User: A tryptophan stands out on the strand where a 93-residue minibinder is modelled to meet acylphosphatase from Nitrospirota.

Target: MEKQMEGIVRAYVCVSGKVQGVGFRAFAQMQANNRRLHGWVRNRADGTVELEIEGPQASVQAFLQVLHDGPPLSRVLQVTVDWKDPNRQTEGFKIIRTFL

Starting binder: SDIVLLKFRKGNISLVVKLDGTGILKIVLRDDDPNNPRYFEIYSKLPKDLKKKLLKAAEKVKKKLAKGEIDYEQAKEELKKALKKYKAEAEAQ

A model of the two together, with the target as the first chain:
Amino acid sequence: MEKQMEGIVRAYVCVSGKVQGVGFRAFAQMQANNRRLHGWVRNRADGTVELEIEGPQASVQAFLQVLHDGPPLSRVLQVTVDWKDPNRQTEGFKIIRTFL
Amino acid sequence: SDIVLLKFRKGNISLVVKLDGTGILKIVLRDDDPNNPRYFEIYSKLPKDLKKKLLKAAEKVKKKLAKGEIDYEQAKEELKKALKKYKAEAEAQ
Repeated sequence: MEKQMEGIVRAYVCVSGKVQGVGFRAFAQMQANNRRLHGWVRNRADGTVELEIEGPQASVQAFLQVLHDGPPLSRVLQVTVDWKDPNRQTEGFKIIRTFL
Repeated sequence: SDIVLLKFRKGNISLVVKLDGTGILKIVLRDDDPNNPRYFEIYSKLPKDLKKKLLKAAEKVKKKLAKGEIDYEQAKEELKKALKKYKAEAEAQ
């Protein structure tokens, strides 16, 4: 992540634990929108939640911090973060389906 | 006030394992290749005995990296496989 264009970063994130059926995707969308971050979130068939998040580095880091807590009914056991070059997306943060 | 449990670098590849003040085990794998930088993080809240096993898995990855036996992507996949294994063990406890 040394080449960041104007402080914008992108991450692919996978969250494991009790994270489906507990409002996690809505929580992620709310937290991303509050920070004006771009990306998407969806459930995976293996019981995890996956997402991409893009925006200013400080805001993305703050977003990742709140994911460790999750919504009240969740239990986050593990978070993996794969940092990527930004896509320069301008749309908001959307909940998407597992299939296209 | 993180505690560093493992720190490794060879060329552009680095692997660091830390334990933070809240008990979260952090694993950071980096490739600082200026043409293809990559950065992968794991945050794990596993029980203490399973965190020790995850640390041992990271030490095995370090040894393979040091010997040139695996690259960044292979190291990432070995770490992810260990995560999946010990998460499953934690859920069974």

How do they fit together?

Reply: That tryptophan is target W83. The binder's fourth strand and the following loop run alongside the target strand, with Y39, E41, Y43 and K45 making backbone hydrogen bonds to target W83, V81, V79 and L77, respectively. From the binder's second helix, K76 forms a salt bridge with target D82, L83 rests on target Q78, and K87 lies against target S16. All structures and binding changes here are computed predictions, not measurements.

User: What does L83→H do in the binder's second helix?

Reply: Computed binding goes down sharply. Histidine keeps leucine's contact with target Q78, adds a hydrogen bond to it and reaches target T80. Despite these extra contacts, a rigid polar ring may fit poorly between helix and target.

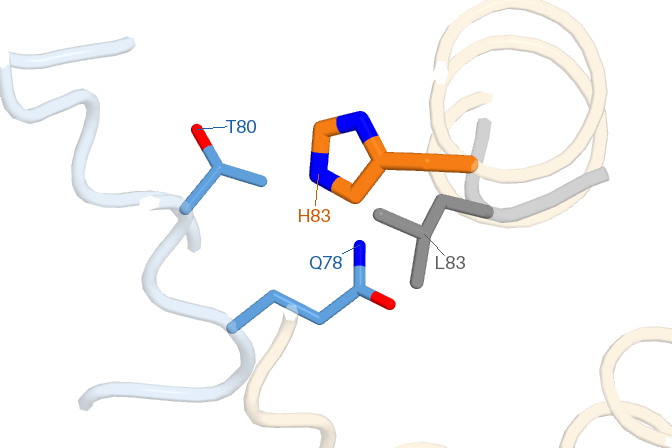
Binder L83→H beside target Q78 and T80, with the old side chain gray, the new one orange and target residues blue. Dashes in these pictures mark polar contacts in a single prediction; only those that persist from model to model count as bonds in the text.

User: What about D32→S in a binder loop?

Reply: Predicted binding is essentially unchanged. Neither aspartate nor serine makes a lasting contact with the target, and the start remains the running best.

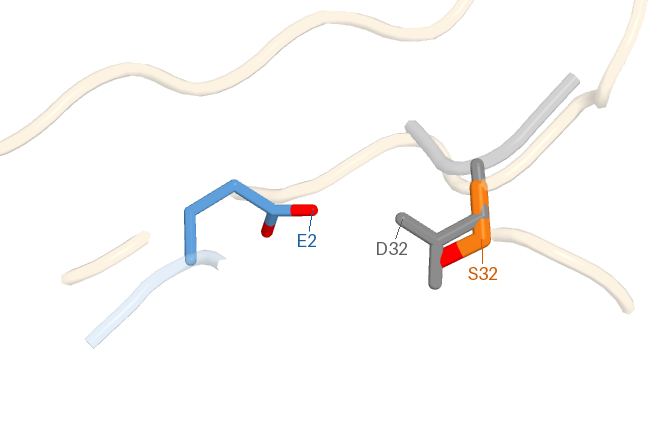
Binder D32→S, with target E2.

User: And D32→N?

Reply: Again, computed binding holds level. Asparagine only grazes target E2, and neither way of removing this loop charge is kept.

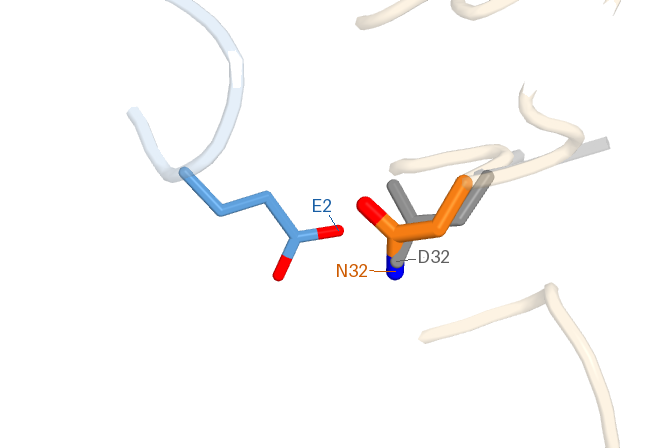
Binder D32→N, with target E2.

User: How does Y39→Q on the fourth strand fare?

Reply: Predicted binding is much stronger, making this the running best. Like tyrosine, glutamine lies against target W83 and pairs with its backbone, while binder L46 gains contact with target Q78. A slimmer, flexible side chain may sit more easily beside the tryptophan, but the contacts do not explain so large a gain.

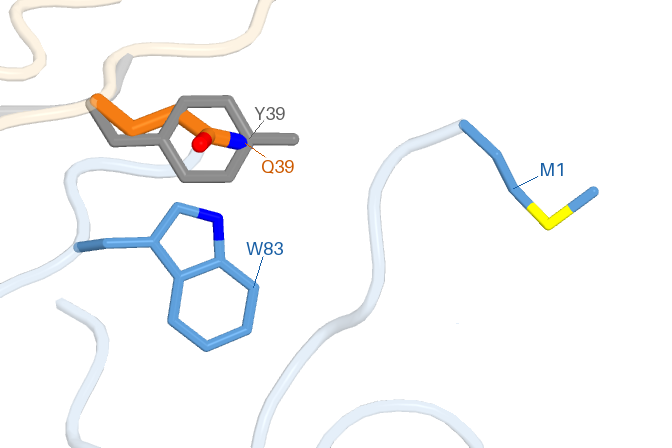
Binder Y39→Q, with target M1 and W83.

User: With Q39 in place, what does R30→K do?

Reply: It leaves predicted binding about the same. This third-strand position stays positively charged and has no stable target contact either way, so R30 remains.

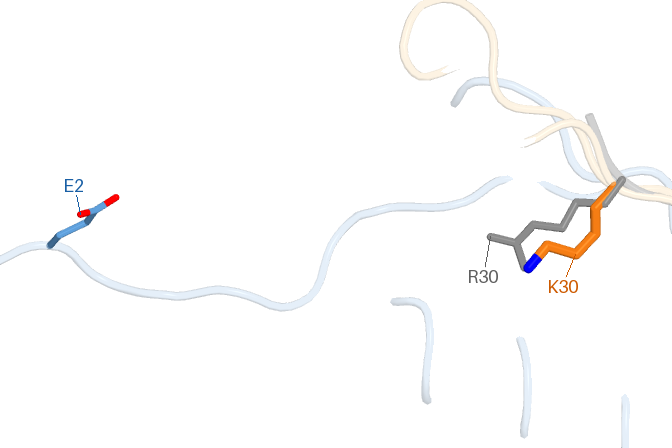
Binder R30→K, with target E2.

User: And E41→T, within the pairing strand?

Reply: Predicted binding is weaker, so E41 stays. Threonine preserves the backbone pairing with target V81 and a hydrogen bond to target W83, but no longer lies against that tryptophan. Glutamate's longer side chain probably supplies useful contact with the ring.

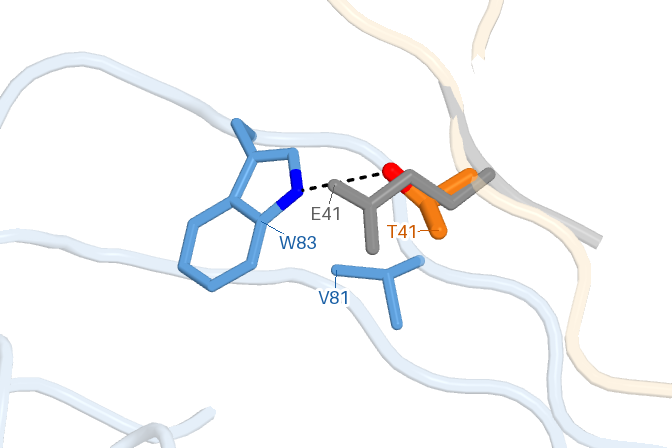
Binder E41→T, with target V81 and W83.

User: What happens with L83→G in the binder?

Reply: Computed binding goes up, and this becomes the running best. Glycine only brushes target Q78, where leucine rested, but binder I42 now settles against target Q78 and T80. Glycine usually costs a helix some stability, yet removing bulk here may let the neighbouring strand sit closer. That would also fit the histidine result.

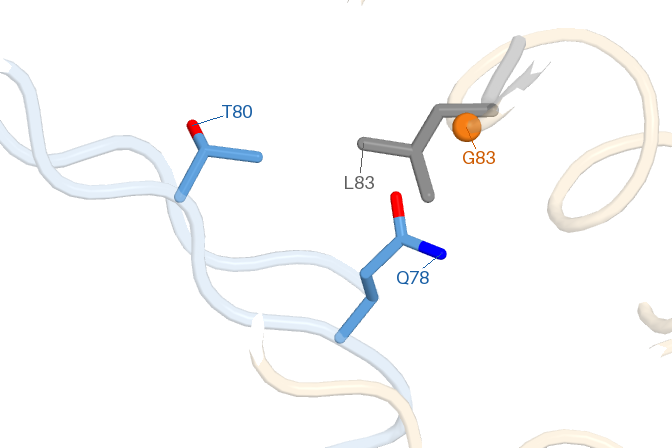
Binder L83→G, with target Q78 and T80.

User: What about L54→E in the first helix?

Reply: Predicted binding hardly moves. Glutamate turns leucine's faint contact with target Q78 into a hydrogen bond, perhaps merely replacing bonds to water. The substitution is not kept.

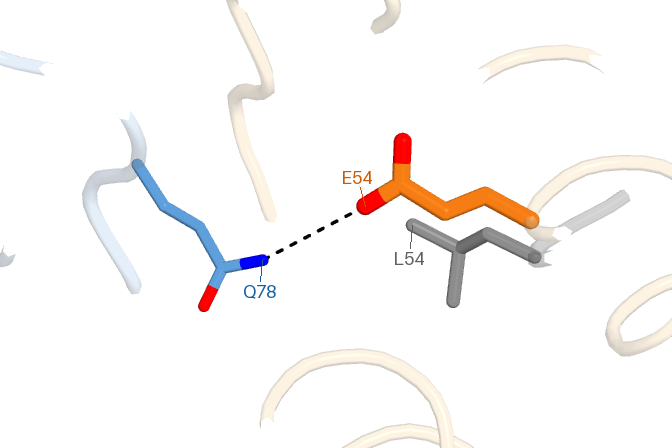
Binder L54→E, with target Q78.

User: How does a round combining D20→L/K45→N/K87→V turn out?

Reply: Predicted binding is improved, and all three enter the running best. Binder V87 keeps lysine's contact with target S16 and adds target Q78. In the loop, N45 retains the backbone bond to target L77, while giving up lysine's packing there and its hydrogen bond to the backbone of target H68. Position 20, on the binder's second strand, has no persistent target contact before or after. Compact valine may suit the target's sheet surface, but no substitution can be credited separately.

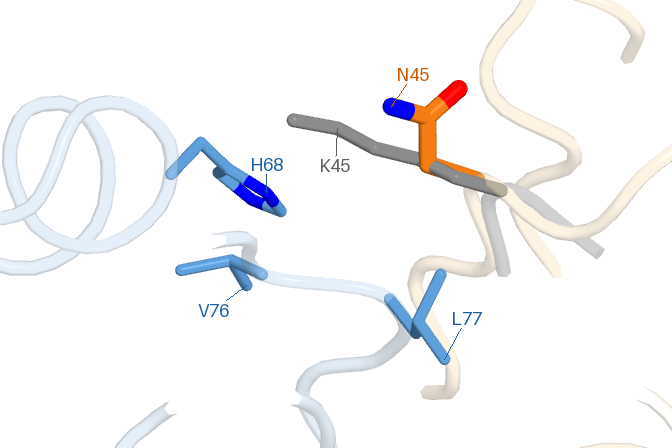
Binder K45→N, with target H68, V76 and L77.

User: And K26→E/D49→E/A92→K?

Reply: Computed binding stays about level. These positions, on the binder's third strand, first helix and second helix, do not engage the target in either version. None of the changes carries forward.

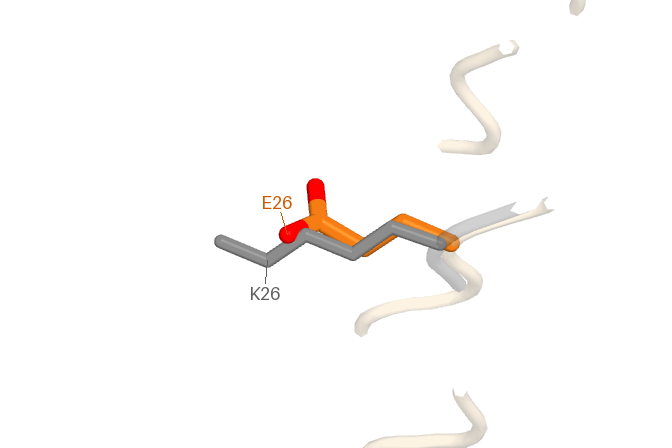
Binder K26→E, with no target residue near enough to draw.

User: What does D49→E do alone?

Reply: Predicted binding is again unchanged. The side chain lengthens with the same charge and still finds no steady partner on the target, so D49 stays.

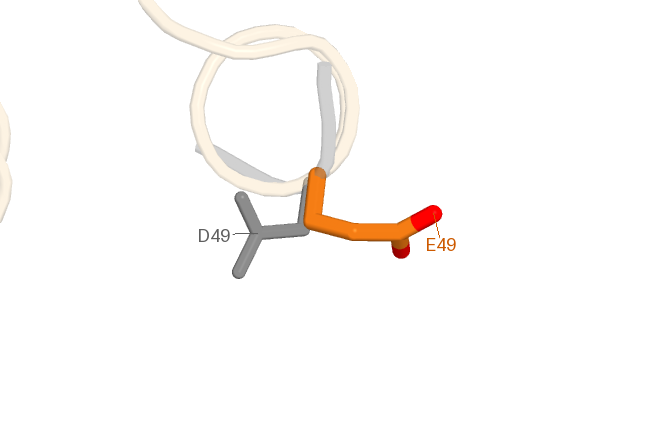
Binder D49→E, with no target residue in drawing range.

User: What about D49→E/L54→E/E91→L?

Reply: There is no real change in computed binding, and the running best stands. Binder E49 remains out of contact, and E54 again hydrogen-bonds to target Q78. On the second helix, L91 rests on target G17 and L77, which glutamate only skimmed. Binder S44 and G83 each lose an interaction with target Q78, possibly offsetting those gains.

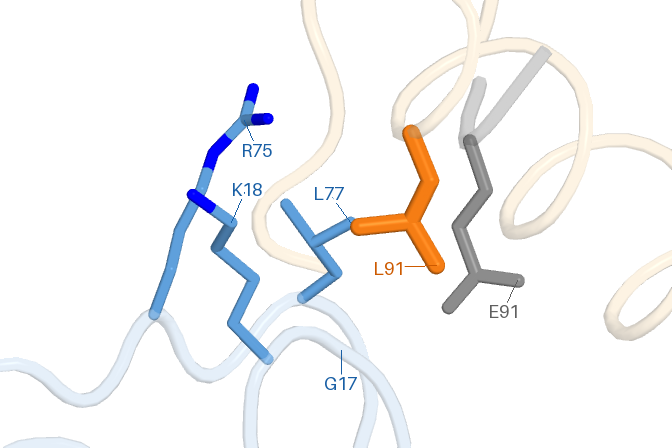
Binder E91→L, with target G17, K18, R75 and L77.

User: How does the fourth strand take E41→D/I42→L/Y43→S?

Reply: Predicted binding is far weaker, and the binder can no longer be placed reliably. In the running best, E41 contacts target W83, I42 meets target Q78 and T80, and Y43 covers target H68 and V81. Shortening two side chains and reshaping the third plausibly strips away much of this packing, though the blame cannot be divided.

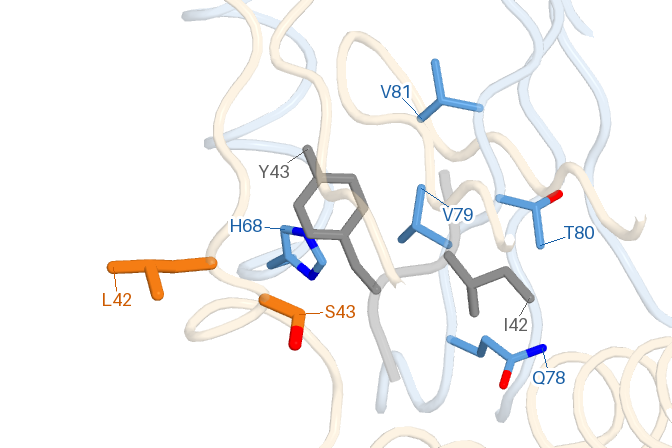
Binder Y43→S and I42→L laid onto the earlier design's pose, with target H68, Q78, V79, T80 and V81.

User: And E41→P by itself?

Reply: Computed binding goes down steeply, again without a trustworthy pose. Proline lacks a backbone amide hydrogen and bends strands, so it probably disrupts the pairing with target V81 as well as removing glutamate's contacts with target W83.

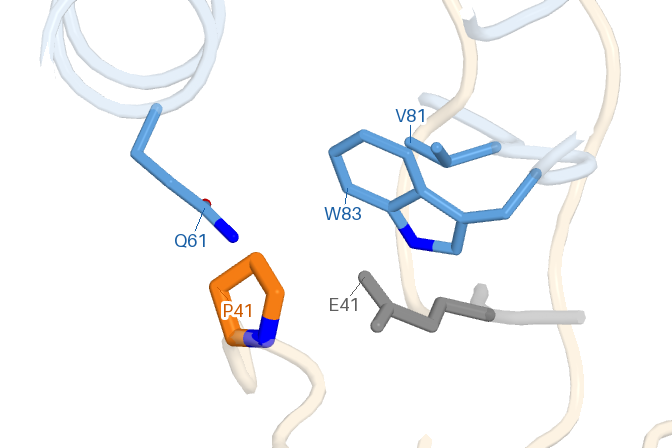
Binder E41→P laid onto the earlier design's pose, with target Q61, V81 and W83.

User: What does the charge reversal E73→K do?

Reply: Predicted binding is much the same. Neither residue at this second-helix position holds a contact with the target, and E73 is retained.

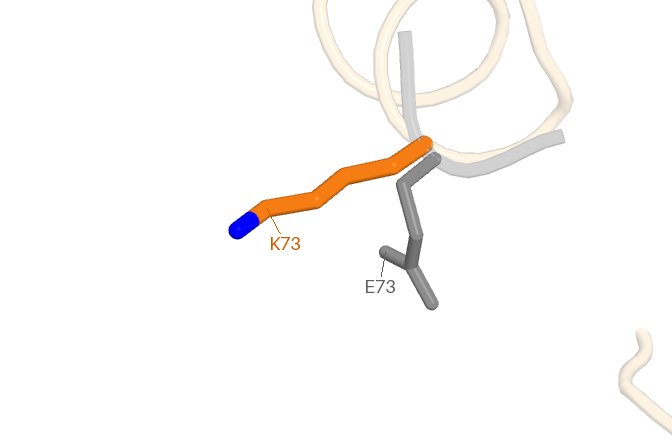
Binder E73→K, with no target residue close enough to show.

User: And L54→H?

Reply: Computed binding is effectively unchanged. Histidine, like leucine, just grazes target Q78. Binder S44 and G83 lose their hydrogen bonds to that glutamine, suggesting those bonds contribute little. L54 stays.

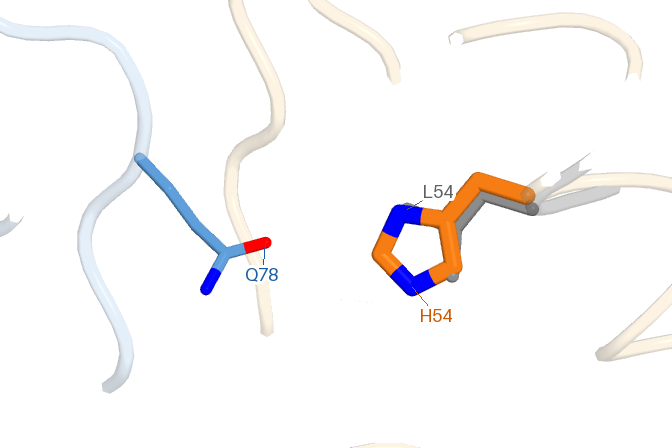
Binder L54→H, with target Q78.

User: How about E41→F/Y43→F/G83→Q?

Reply: Predicted binding is reduced, so the set is dropped. Both phenylalanines maintain the backbone pairing, and F43 covers target H68 and V81 as tyrosine does. F41 lies against target V81 and W83 but cannot make glutamate's hydrogen bond to the tryptophan. Binder Q83 adds a hydrogen bond to target Q78 and presses on it and target T80. The lost bond or the restored bulk could be responsible, but this round does not separate them.

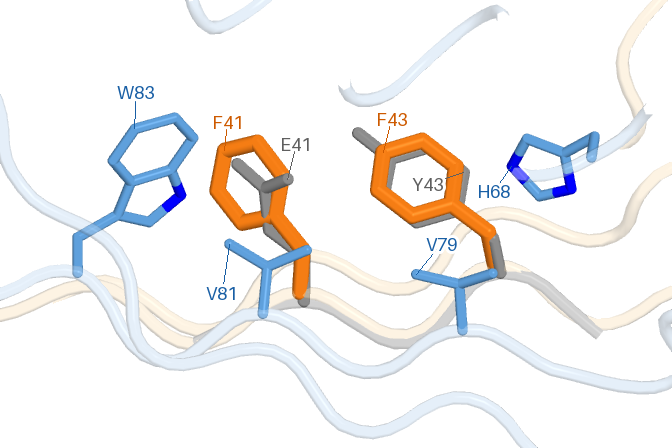
Binder Y43→F and E41→F, with target H68, V79, V81 and W83.

User: What comes of I24→Q/Q39→L/N45→Y?

Reply: Predicted binding stays about where it was, and the set is not adopted. On the binder's third strand, Q24 loses most of isoleucine's contact with target H68, while Y45 adds packing against target H68 and L77 and keeps its backbone bond. L39 meets target W83 much as glutamine does. The substitutions may each be tolerated, or their effects may cancel.

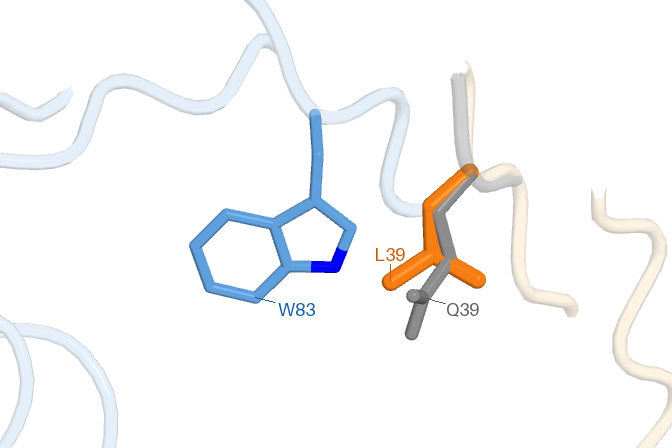
Binder Q39→L, with target W83.

User: Which design ranks highest overall?

Reply: The one carrying D20→L/Y39→Q/K45→N/L83→G/K87→V. Its predicted binding is far stronger than the start's, and its interface is modelled with confidence.

Final binder: SDIVLLKFRKGNISLVVKLLGTGILKIVLRDDDPNNPRQFEIYSNLPKDLKKKLLKAAEKVKKKLAKGEIDYEQAKEELKKAGKKYVAEAEAQ

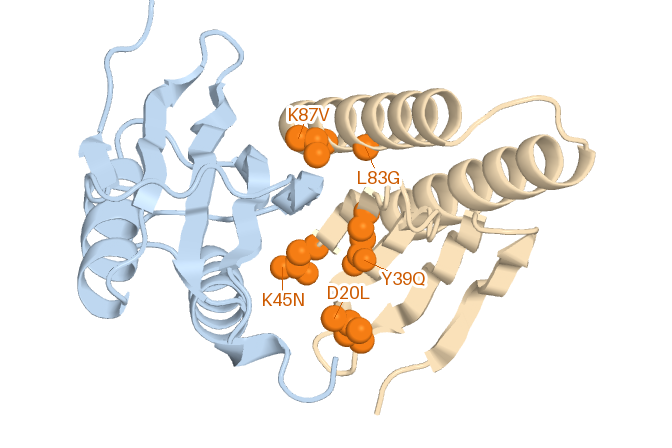
The whole final complex, with the target pale blue, the binder pale orange and side chains that differ from the start as orange spheres.

User: What does this target want from a binder?

Reply: The predictions favor a strand that extends the target's sheet, with binder positions 39, 41, 43 and 45 bonding to the backbone of target W83, V81, V79 and L77. Beside the tryptophan, they prefer glutamine to tyrosine at 39, where leucine may also serve, and glutamate at 41, which both touches the ring and hydrogen-bonds to it. The best design also sets F40 against target T80 and D82, I42 against target Q78 and T80, and an aromatic ring at 43 over target H68 and V81, though these are not tested singly.

On the binder's second helix, the predictions favor glycine at 83. K76 retains its salt bridge to target D82, and V87 is supported only together with L20 and N45. They argue against bulk at binder 83, proline or threonine at 41, and trimming the pairing strand's side chains together. Charge changes away from the interface and extra hydrogen bonds to target Q78 bring no predicted gain.